# Tuning an antibody against an Xre/MbcA/ParS-like antitoxin domain

A lone histidine sits at the end of a helix in the antitoxin Xre/MbcA/ParS-like toxin-binding domain-containing protein of Marinobacter psychrophilus. An antibody Fv was modelled against the surface around it. All structures and binding effects here were computed, not measured, and may be mistaken.

Target: MKQPDKTLGELQADLVAASQQLFEGDLGAADAWLNRPLRAIGYERPVDCMESAESVRKMLDVIGRLEHGVFN

Starting Fv: VH: QVQLQQPGTELVNPGASLKMSCKTSGYTITSHSTHWVKQTPGQGLEWIGAIDPKKNQTSYSQKFKGKATLTTDTSSSTAYMQLSSLTSEDSAVYYCARALFFSFQYWGQGTSVTVSS VL: QIVLTQSPSSLAVSVGEKVTLSCKSSQSLLDPEYEEIYLAWYQQKSGRSPKLLLHWVSTRASGVPDRFTGSGSGTDFTLTISSVKAEDLAVYYCQQSVEMPLTFGGGTKLEIK

The predicted pose of the binder on its target:
Amino acid sequence: MKQPDKTLGELQADLVAASQQLFEGDLGAADAWLNRPLRAIGYERPVDCMESAESVRKMLDVIGRLEHGVFN
Amino acid sequence: QVQLQQPGTELVNPGASLKMSCKTSGYTITSHSTHWVKQTPGQGLEWIGAIDPKKNQTSYSQKFKGKATLTTDTSSSTAYMQLSSLTSEDSAVYYCARALFFSFQYWGQGTSVTVSS
Amino acid sequence: QIVLTQSPSSLAVSVGEKVTLSCKSSQSLLDPEYEEIYLAWYQQKSGRSPKLLLHWVSTRASGVPDRFTGSGSGTDFTLTISSVKAEDLAVYYCQQSVEMPLTFGGGTKLEIK
């Protein structure tokens, strides 16, 4: 799902919320995941991808892929 | 707590259709794909297909195209699989499962289907 | 489609022994875009649904004991149980998610003597 017209701040809030939902409300696990390098993004941490709308949208797509499996 | 609840047993006649349910709770059904798996002693575990209700997409193993139809009723948080034109080869245990991290994290208890003569 | 071949088909071991189960894939399970290997392991006890043990080769699912470990790369994967307990009596399946149709191995039946 594309999220046009959102500010960077709104996209950042979306990423935090999506990570919390990925871990089903475990805020500590979500925070740990946001701070852990991920192979899917070249071993960068998700928190370090929050500086542009494009990188935040890429992270939201990663979460969607993790939630829905092989639908590409 | 995430749960997928399935009816335990179904006895059906050859040639009939069967629509079985997978009632979910503990999560929003549109937030994850639902997959269906068939288990028999001879064929083991076989993936039937999946439905992504957020994107309104389904995918089927070629073996089950025309046999299985997957739907979701988001208002009741229930996924369905319909099997058509039942034969004795459709006798099996059928599971629904919720995907996460490219694996099946939660499974229903399974519906044991027996197609009698 | 990707064929997963598990070996042995069955084995019996004593409590406390180390067990290594093999899963071999007919082709690589690496997703080159995300550089992840989509291989999962499940435990299934008689009369029950499968239970996820590991995903991404070696990542344990929540609540899975440390004695279950996974390893491998490319096409050759193993599930190791470092010290078998009586409750580990089950059939173990590997499964790939790199491409559709998703496929499972034929299973390895573990018996406890």
């Amino acid at each position: 799902m594309k999220q046009p017209d959102k500010t960077l701040g709104e996209l950042q809030a979306d990423l935090v919320a999506a990570s919390q939902q990925l871990f089903e409300g475990d805020l500590g696990a979500a925070d740990a995941w946001l701070n852990r390098p991920l192979r899917a993004i070249g071993y960068e941490r998700p928190v370090d991808c929050m500086e542009s709308a494009e990188s935040v949208r890429k992270m939201l797509d990663v979460i969607g892929r993790l939630e829905h499996g092989v639908f590409n | 707590q995430v749960q997928l609840q399935q009816p335990g047993t179904e006895l059906v006649n050859p040639g009939a259709s069967l629509k079985m349910s997978c009632k979910t709770s503990g999560y929003t059904i549109t937030s994850h794909s639902t997959h269906w798996v068939k288990q028999t002693p001879g064929q083991g575990l076989e993936w039937i297909g999946a439905i992504d209700p957020k994107k309104n997409q389904t995918s089927y193993s070629q073996k089950f195209k025309g046999k299985a139809t997957l739907t979701t009723d988001t208002s009741s948080s229930t996924a369905y699989m319909q099997l058509s034109s039942l034969t004795s080869e459709d006798s099996a245990v059928y599971y629904c499962a919720r995907a996460l991290f490219f694996s099946f994290q939660y499974w229903g208890q399974g519906t044991s289907v027996t197609v009698s003569s | 489609q990707i064929v997963l071949t598990q070996s042995p088909s069955s084995l019996a071991v004593s409590v406390g022994e180390k067990v290594t189960l093999s899963c071999k894939s007919s082709q690589s399970l690496l997703d080159p875009e995300y550089e992840e290997i989509y291989l999962a392991w499940y435990q299934q006890k008689s009369g029950r649904s499968p239970k996820l043990l590991l995903h991404w080769v070696s990542t344990r699912a929540s609540g899975v004991p440390d004695r279950f470990t996974g390893s491998g790369s490319g096409t050759d994967f193993t599930l190791t149980i470092s010290s078998v307990k009586a409750e580990d009596l089950a059939v173990y399946y590997c499964q790939q998610s790199v491409e559709m149709p998703l496929t499972f191995g034929g299973g390895t039946k573990l018996e406890i003597k």

Numbering is sequential along each chain. Antibody residues are labelled heavy-chain or light-chain, and unlabelled residues belong to the target.

At the start, heavy-chain CDR-H1 and CDR-H2 surrounded that histidine, H68, and nearby F71, while CDR-H3 lay along R65 to G69. Light-chain CDR-L1 faced R39, A40 and R65. Each design was built on the best so far, called the parent, and compared with it.

## 1. Heavy-chain F102Y and light-chain Y38R

Heavy-chain F102Y with light-chain Y38R gave a predicted loss. In the parent, heavy-chain F102 of CDR-H3 rested against R65 and G69, and light-chain Y38 of CDR-L1 grazed R65. The variant could not be placed reliably, so its contacts are unknown. An arginine beside R65 may have been repelled.

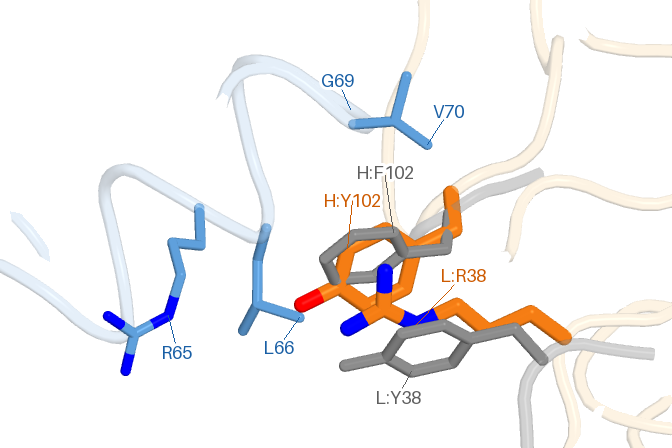
Heavy-chain F102Y and light-chain Y38R near R65, L66, G69 and V70, with old side chains gray, new ones orange and target residues blue. These views use one predicted model apiece and draw its polar contacts as dashes; the discussion ignores those that don't recur across predictions.

## 2. Heavy-chain T30Y and K55F

Heavy-chain T30Y/K55F left predicted binding about the same, and the parent stayed. Heavy-chain position 30 only brushed H68 with either residue. In CDR-H2, heavy-chain F55 covered H68, F71 and N72, where lysine had hardly reached F71. However, heavy-chain S33 lost its hydrogen bonds to H68, perhaps cancelling the benefit.

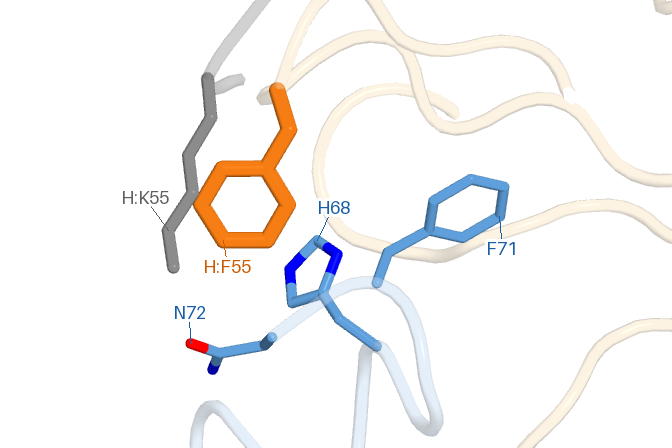
Heavy-chain K55F with H68, F71 and N72.

## 3. Heavy-chain D52N and A99F

Heavy-chain D52N/A99F was predicted to improve binding greatly and became the parent. Heavy-chain N52 kept the aspartate's hydrogen bond to H68 and its contact with F71. In CDR-H3, heavy-chain A99 had scarcely reached E67, whereas phenylalanine spread across L66, E67, H68 and G69. Heavy-chain S33 also gained a backbone hydrogen bond with E67. Filling space at the helix end is a plausible explanation, though neither substitution was tested alone.

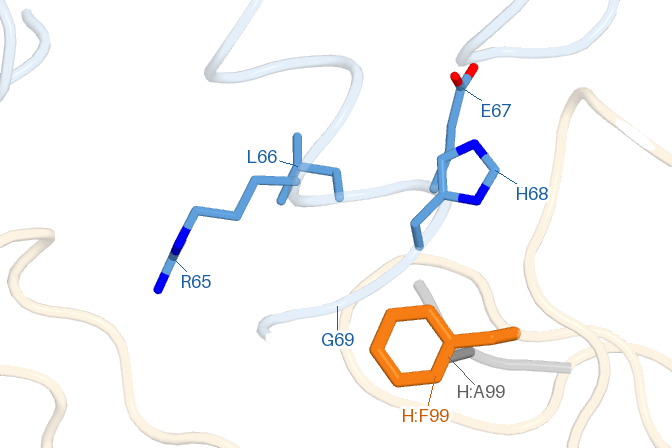
Heavy-chain A99F with R65, L66, E67, H68 and G69.

## 4. Heavy-chain H32S and S59L

Heavy-chain H32S/S59L ranked lower. Heavy-chain L59 added V70 to the serine's contact with F71, but the small heavy-chain S32 largely gave up the histidine's hold on E67. Its neighbours, heavy-chain S31 and S33, lost hydrogen bonds to H68, suggesting that a looser CDR-H1 outweighed the added nonpolar contact.

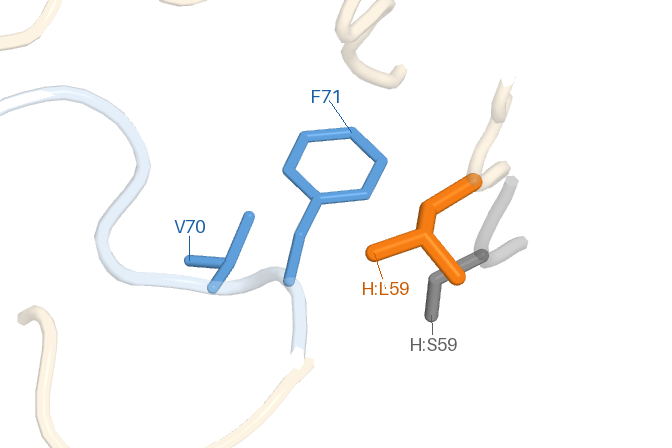
Heavy-chain S59L with V70 and F71.

## 5. Heavy-chain Q57E and light-chain E33Y/E35D

Heavy-chain Q57E with light-chain E33Y/E35D was expected to hurt. Light-chain Y33 reached A40 and R65, where glutamate had only skimmed R39. The shorter light-chain D35, however, lost the parent's salt bridge to R39 and hydrogen bond to Y43. Heavy-chain E57 also left F71, a nonpolar partner poorly suited to a charge. Either loss could have mattered.

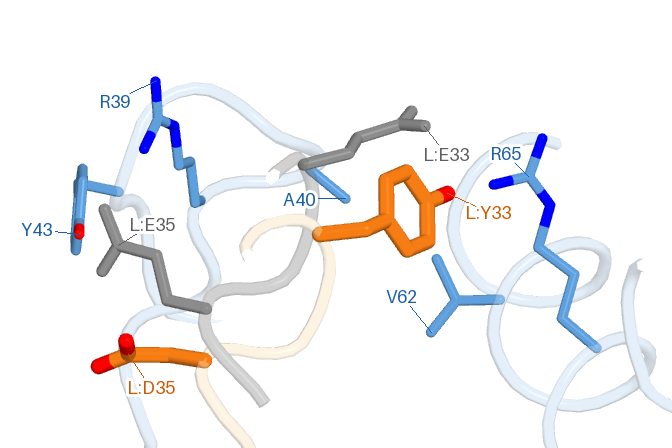
Light-chain E33Y/E35D with R39, A40, Y43, V62 and R65.

## 6. Heavy-chain F102Y and light-chain E35D

Pairing heavy-chain F102Y with light-chain E35D made little predicted difference, so the parent stayed. Heavy-chain Y102 remained against R65 and L66 but left G69. Light-chain D35 again lost the bonds to R39 and Y43, while light-chain Y34 replaced light-chain Y38 as a hydrogen-bond partner of R65. The R39 salt bridge thus appeared dispensable here.

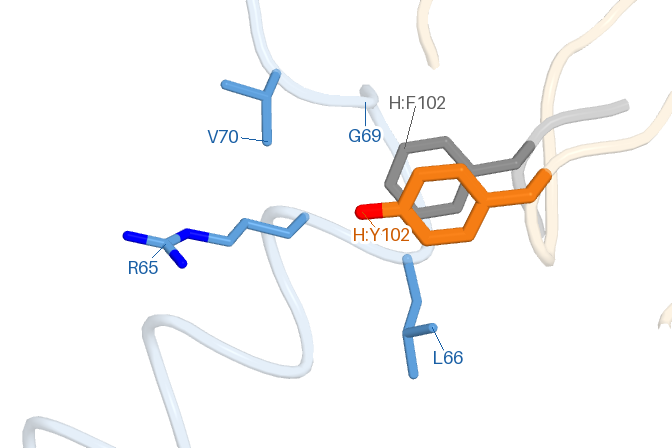
Heavy-chain F102Y with R65, L66, G69 and V70.

## 7. Heavy-chain Y106N and light-chain Y34F

A large predicted loss followed heavy-chain Y106N with light-chain Y34F. Heavy-chain position 106 in CDR-H3 lost its faint contact with E24. Light-chain position 34 shifted from A40 and R65 to V62, R65 and L66. Heavy-chain F99 left L66, and R65 exchanged its hydrogen bond with light-chain Y38 for a salt bridge with light-chain E33. These modest changes do not readily explain so large a drop.

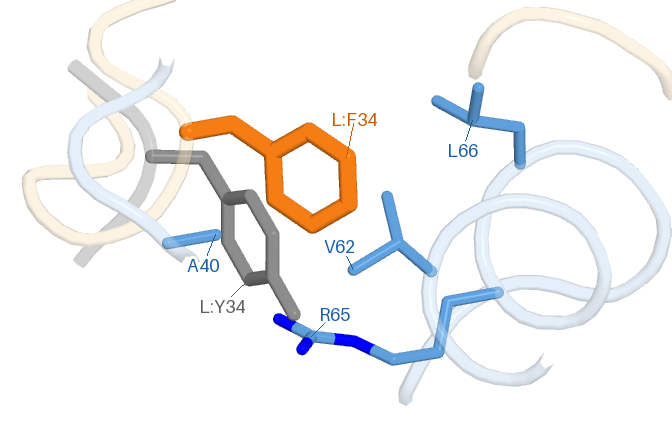
Light-chain Y34F with A40, V62, R65 and L66.

## 8. Heavy-chain I51V and light-chain Y34M/Y38R

Heavy-chain I51V with light-chain Y34M/Y38R was predicted to weaken binding. Heavy-chain V51 lost the isoleucine's marginal contact with F71. Light-chain M34 touched V62 in place of A40 and R65, and light-chain R38 lacked the tyrosine's hydrogen bond to R65. Removing both rings probably left R65 poorly supported, despite its new salt bridge with light-chain E33.

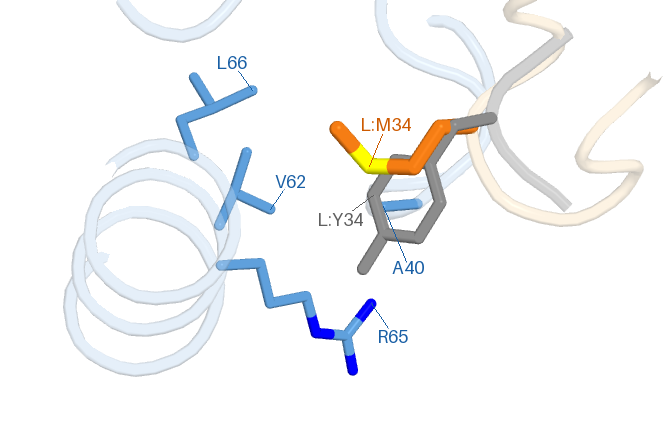
Light-chain Y34M with A40, V62, R65 and L66.

## 9. Heavy-chain L100I and light-chain Y34F

Heavy-chain L100I with light-chain Y34F ranked below the parent. Heavy-chain I100 met E67 as leucine had, and light-chain F34 added V62 while keeping A40 and R65. Once more, R65 switched from light-chain Y38 to light-chain E33. The contacts offer no clear cause, although a beta-branched residue might fit CDR-H3 less comfortably.

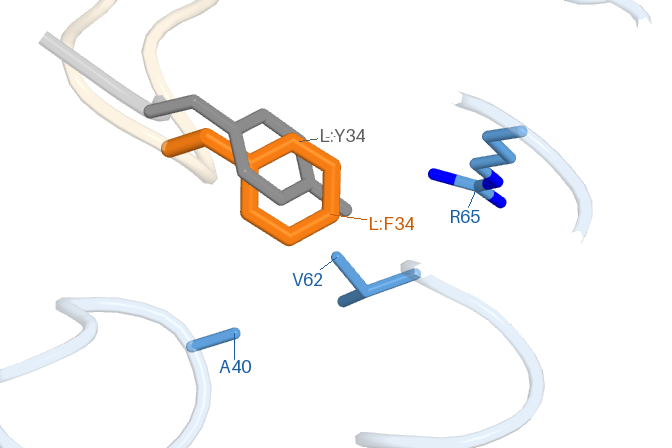
Light-chain Y34F with A40, V62 and R65.

## 10. Heavy-chain S59F and light-chain Y34F

Combining heavy-chain S59F with light-chain Y34F was predicted to impair binding. Light-chain F34 and R65 behaved as in design 9. Heavy-chain F59 touched F71, as serine already had, and heavy-chain S33 lost its hydrogen bond to the H68 backbone. That bond also vanished in design 4, so bulk at heavy-chain position 59 may disturb the fit around H68.

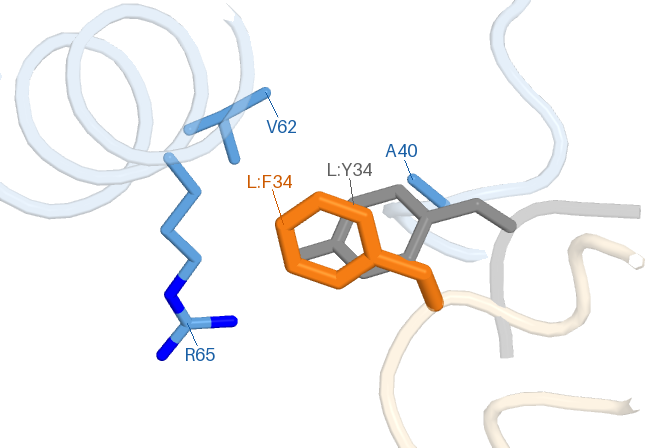
Light-chain Y34F beside A40, V62 and R65.

## 11. Heavy-chain A50V and light-chain Y34V

Heavy-chain A50V with light-chain Y34V ranked far lower. Heavy-chain V50 in CDR-H2 simply kept the alanine's contact with F71. Light-chain V34 lost A40 and R65 and only grazed V62 and L66, while light-chain Y38 lost its bond to R65. Valine was probably too short to replace the ring.

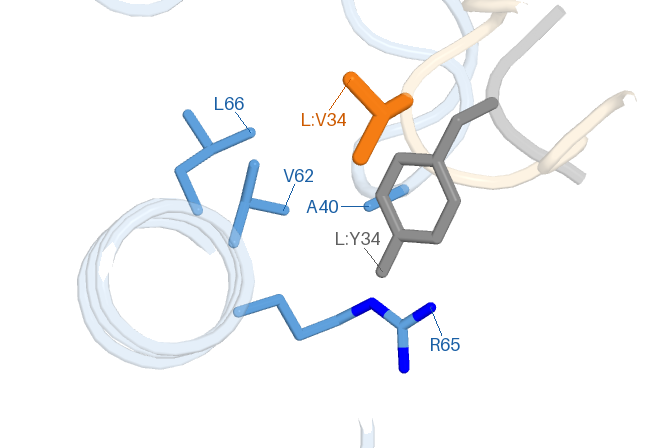
Light-chain Y34V with A40, V62, R65 and L66.

## 12. Heavy-chain F102Y and light-chain Y34F

Heavy-chain F102Y with light-chain Y34F gave a predicted gain and became the parent. Heavy-chain Y102 retained R65, L66 and G69 and added a hydrogen bond to the R65 backbone. Light-chain F34 extended from A40 and R65 onto nonpolar V62 and L66, although the bond from light-chain Y38 to R65 again disappeared.

Both substitutions had appeared in designs that failed to advance. They may complement each other around R65, or their earlier partners may have masked a benefit.

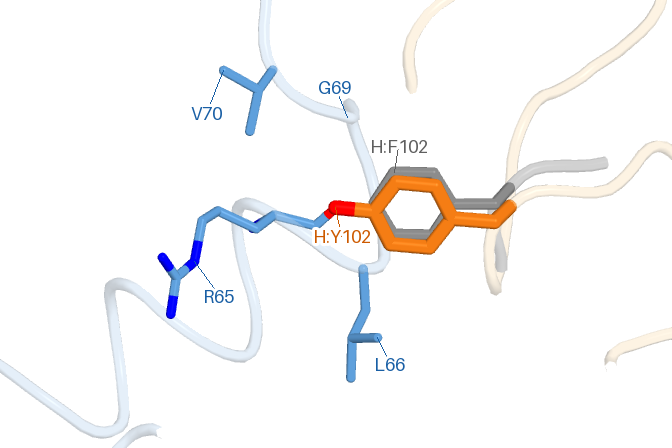
Heavy-chain F102Y beside R65, L66, G69 and V70.

## 13. Heavy-chain N52Y/L100I and light-chain M100I

Heavy-chain N52Y/L100I with light-chain M100I was expected to hurt badly. In the parent, heavy-chain N52 hydrogen-bonded to H68, heavy-chain L100 met E67, and light-chain M100 of CDR-L3 lay against F71. No dependable model of the complex emerged. Tyrosine may have crowded H68, but the substitutions cannot be separated.

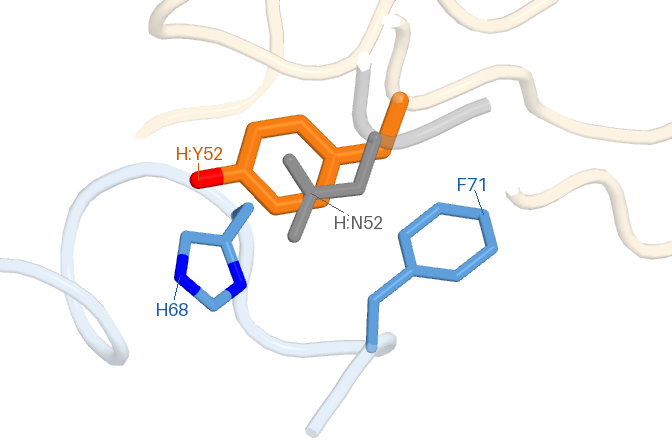
Heavy-chain N52Y with H68 and F71.

## 14. Heavy-chain H32F/F99L and light-chain E35D

Predicted binding fell sharply with heavy-chain H32F/F99L and light-chain E35D. The parent's heavy-chain H32 had engaged E67 and H68, heavy-chain F99 had spanned L66 to G69, and light-chain E35 had held R39 and Y43. The variant's placement was too uncertain to read. Losing the broad ring at heavy-chain position 99 is one plausible cause.

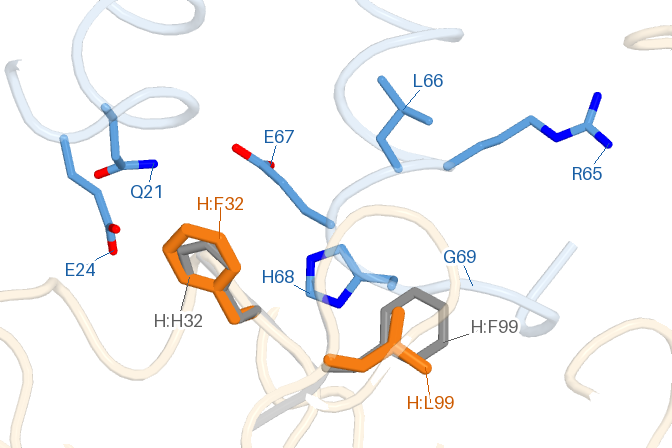
Heavy-chain H32F/F99L with Q21, E24, R65, L66, E67, H68 and G69.

## 15. Heavy-chain H32F and light-chain E33Y/E35D

Heavy-chain H32F with light-chain E33Y/E35D was predicted to strengthen binding and became the parent. Heavy-chain F32 kept E67 and reached Q21, which also gained a hydrogen bond from heavy-chain S31. Bonds to H68 shifted from heavy-chain positions 30 and 32 toward heavy-chain S33. Light-chain Y33 preserved the backbone bond with A40 and added contact with R65. Light-chain D35 gave up the salt bridge but still touched R39 and bonded to Y43.

The same light-chain pair had ranked lower in design 5, so its value probably depended on context. The reappearance of heavy-chain H32F and light-chain E35D also pointed to heavy-chain F99L as the likely liability in design 14.

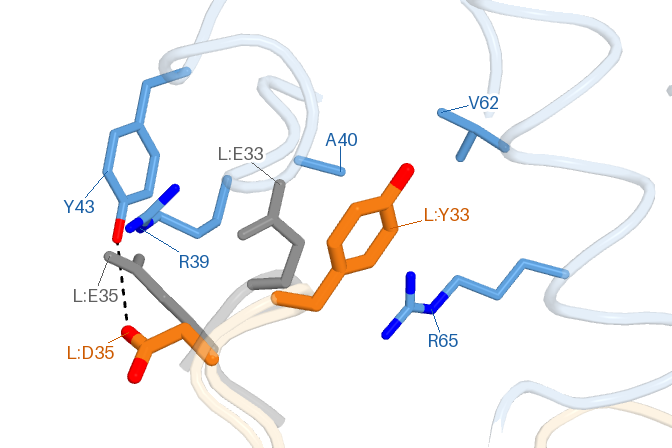
Light-chain E33Y/E35D beside R39, A40, Y43, V62 and R65.

## 16. Heavy-chain L100T and light-chain P32D

Heavy-chain L100T with light-chain P32D produced a predicted loss. Heavy-chain L100 had nestled against L22, L66 and E67, whereas the smaller, more polar threonine only skimmed the leucines. Light-chain D32 made a backbone hydrogen bond to R39, which proline had hardly touched. That apparently did not repay the lost packing, and heavy-chain F99 and Y102 also slipped off F71.

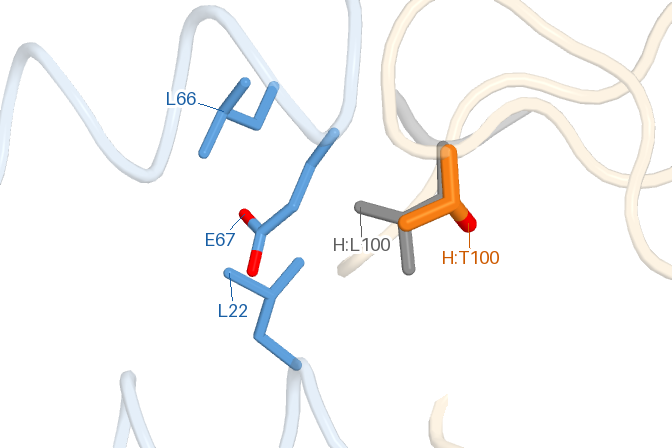
Heavy-chain L100T with L22, L66 and E67.

## What the target wants

Design 15 was best overall, ranking far above the start with a confidently modelled interface. It carried heavy-chain H32F/D52N/A99F/F102Y and light-chain E33Y/Y34F/E35D.

Final Fv: VH: QVQLQQPGTELVNPGASLKMSCKTSGYTITSFSTHWVKQTPGQGLEWIGAINPKKNQTSYSQKFKGKATLTTDTSSSTAYMQLSSLTSEDSAVYYCARFLFYSFQYWGQGTSVTVSS VL: QIVLTQSPSSLAVSVGEKVTLSCKSSQSLLDPYFDEIYLAWYQQKSGRSPKLLLHWVSTRASGVPDRFTGSGSGTDFTLTISSVKAEDLAVYYCQQSVEMPLTFGGGTKLEIK

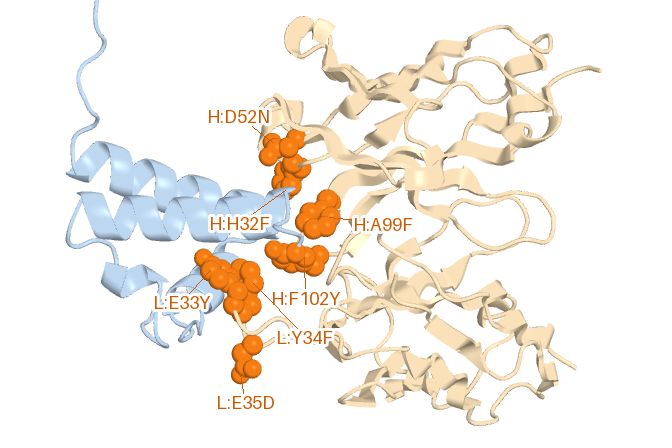
The final complex, with the target pale blue, the antibody pale orange and side chains changed from the start as orange spheres.

The predictions favor broad nonpolar coverage of the helix end and adjoining loop. Heavy-chain F99 covered E67 to G69 and F71, while heavy-chain L100 and F101 met L22 and L66. Heavy-chain Y102 added a hydrogen bond, finally modelled to the V70 backbone.

Around H68, they favor compact hydrogen-bonding side chains, heavy-chain S33 and N52, with heavy-chain F32 alongside against Q21 and E67. The surface formed by A40, V62 and R65 suited aromatic rings at light-chain positions 33 and 34. At the edges, heavy-chain R98 and Y106 engaged E24, and light-chain D35 bonded to Y43.

Since substitutions always came in groups, the cautions are inferences. The predictions disfavor shrinking heavy-chain F99 or Y106, replacing heavy-chain L100 with beta-branched residues, adding bulk at heavy-chain positions 52 or 59, removing the ring at light-chain position 34, and placing arginine at light-chain position 38 near R65.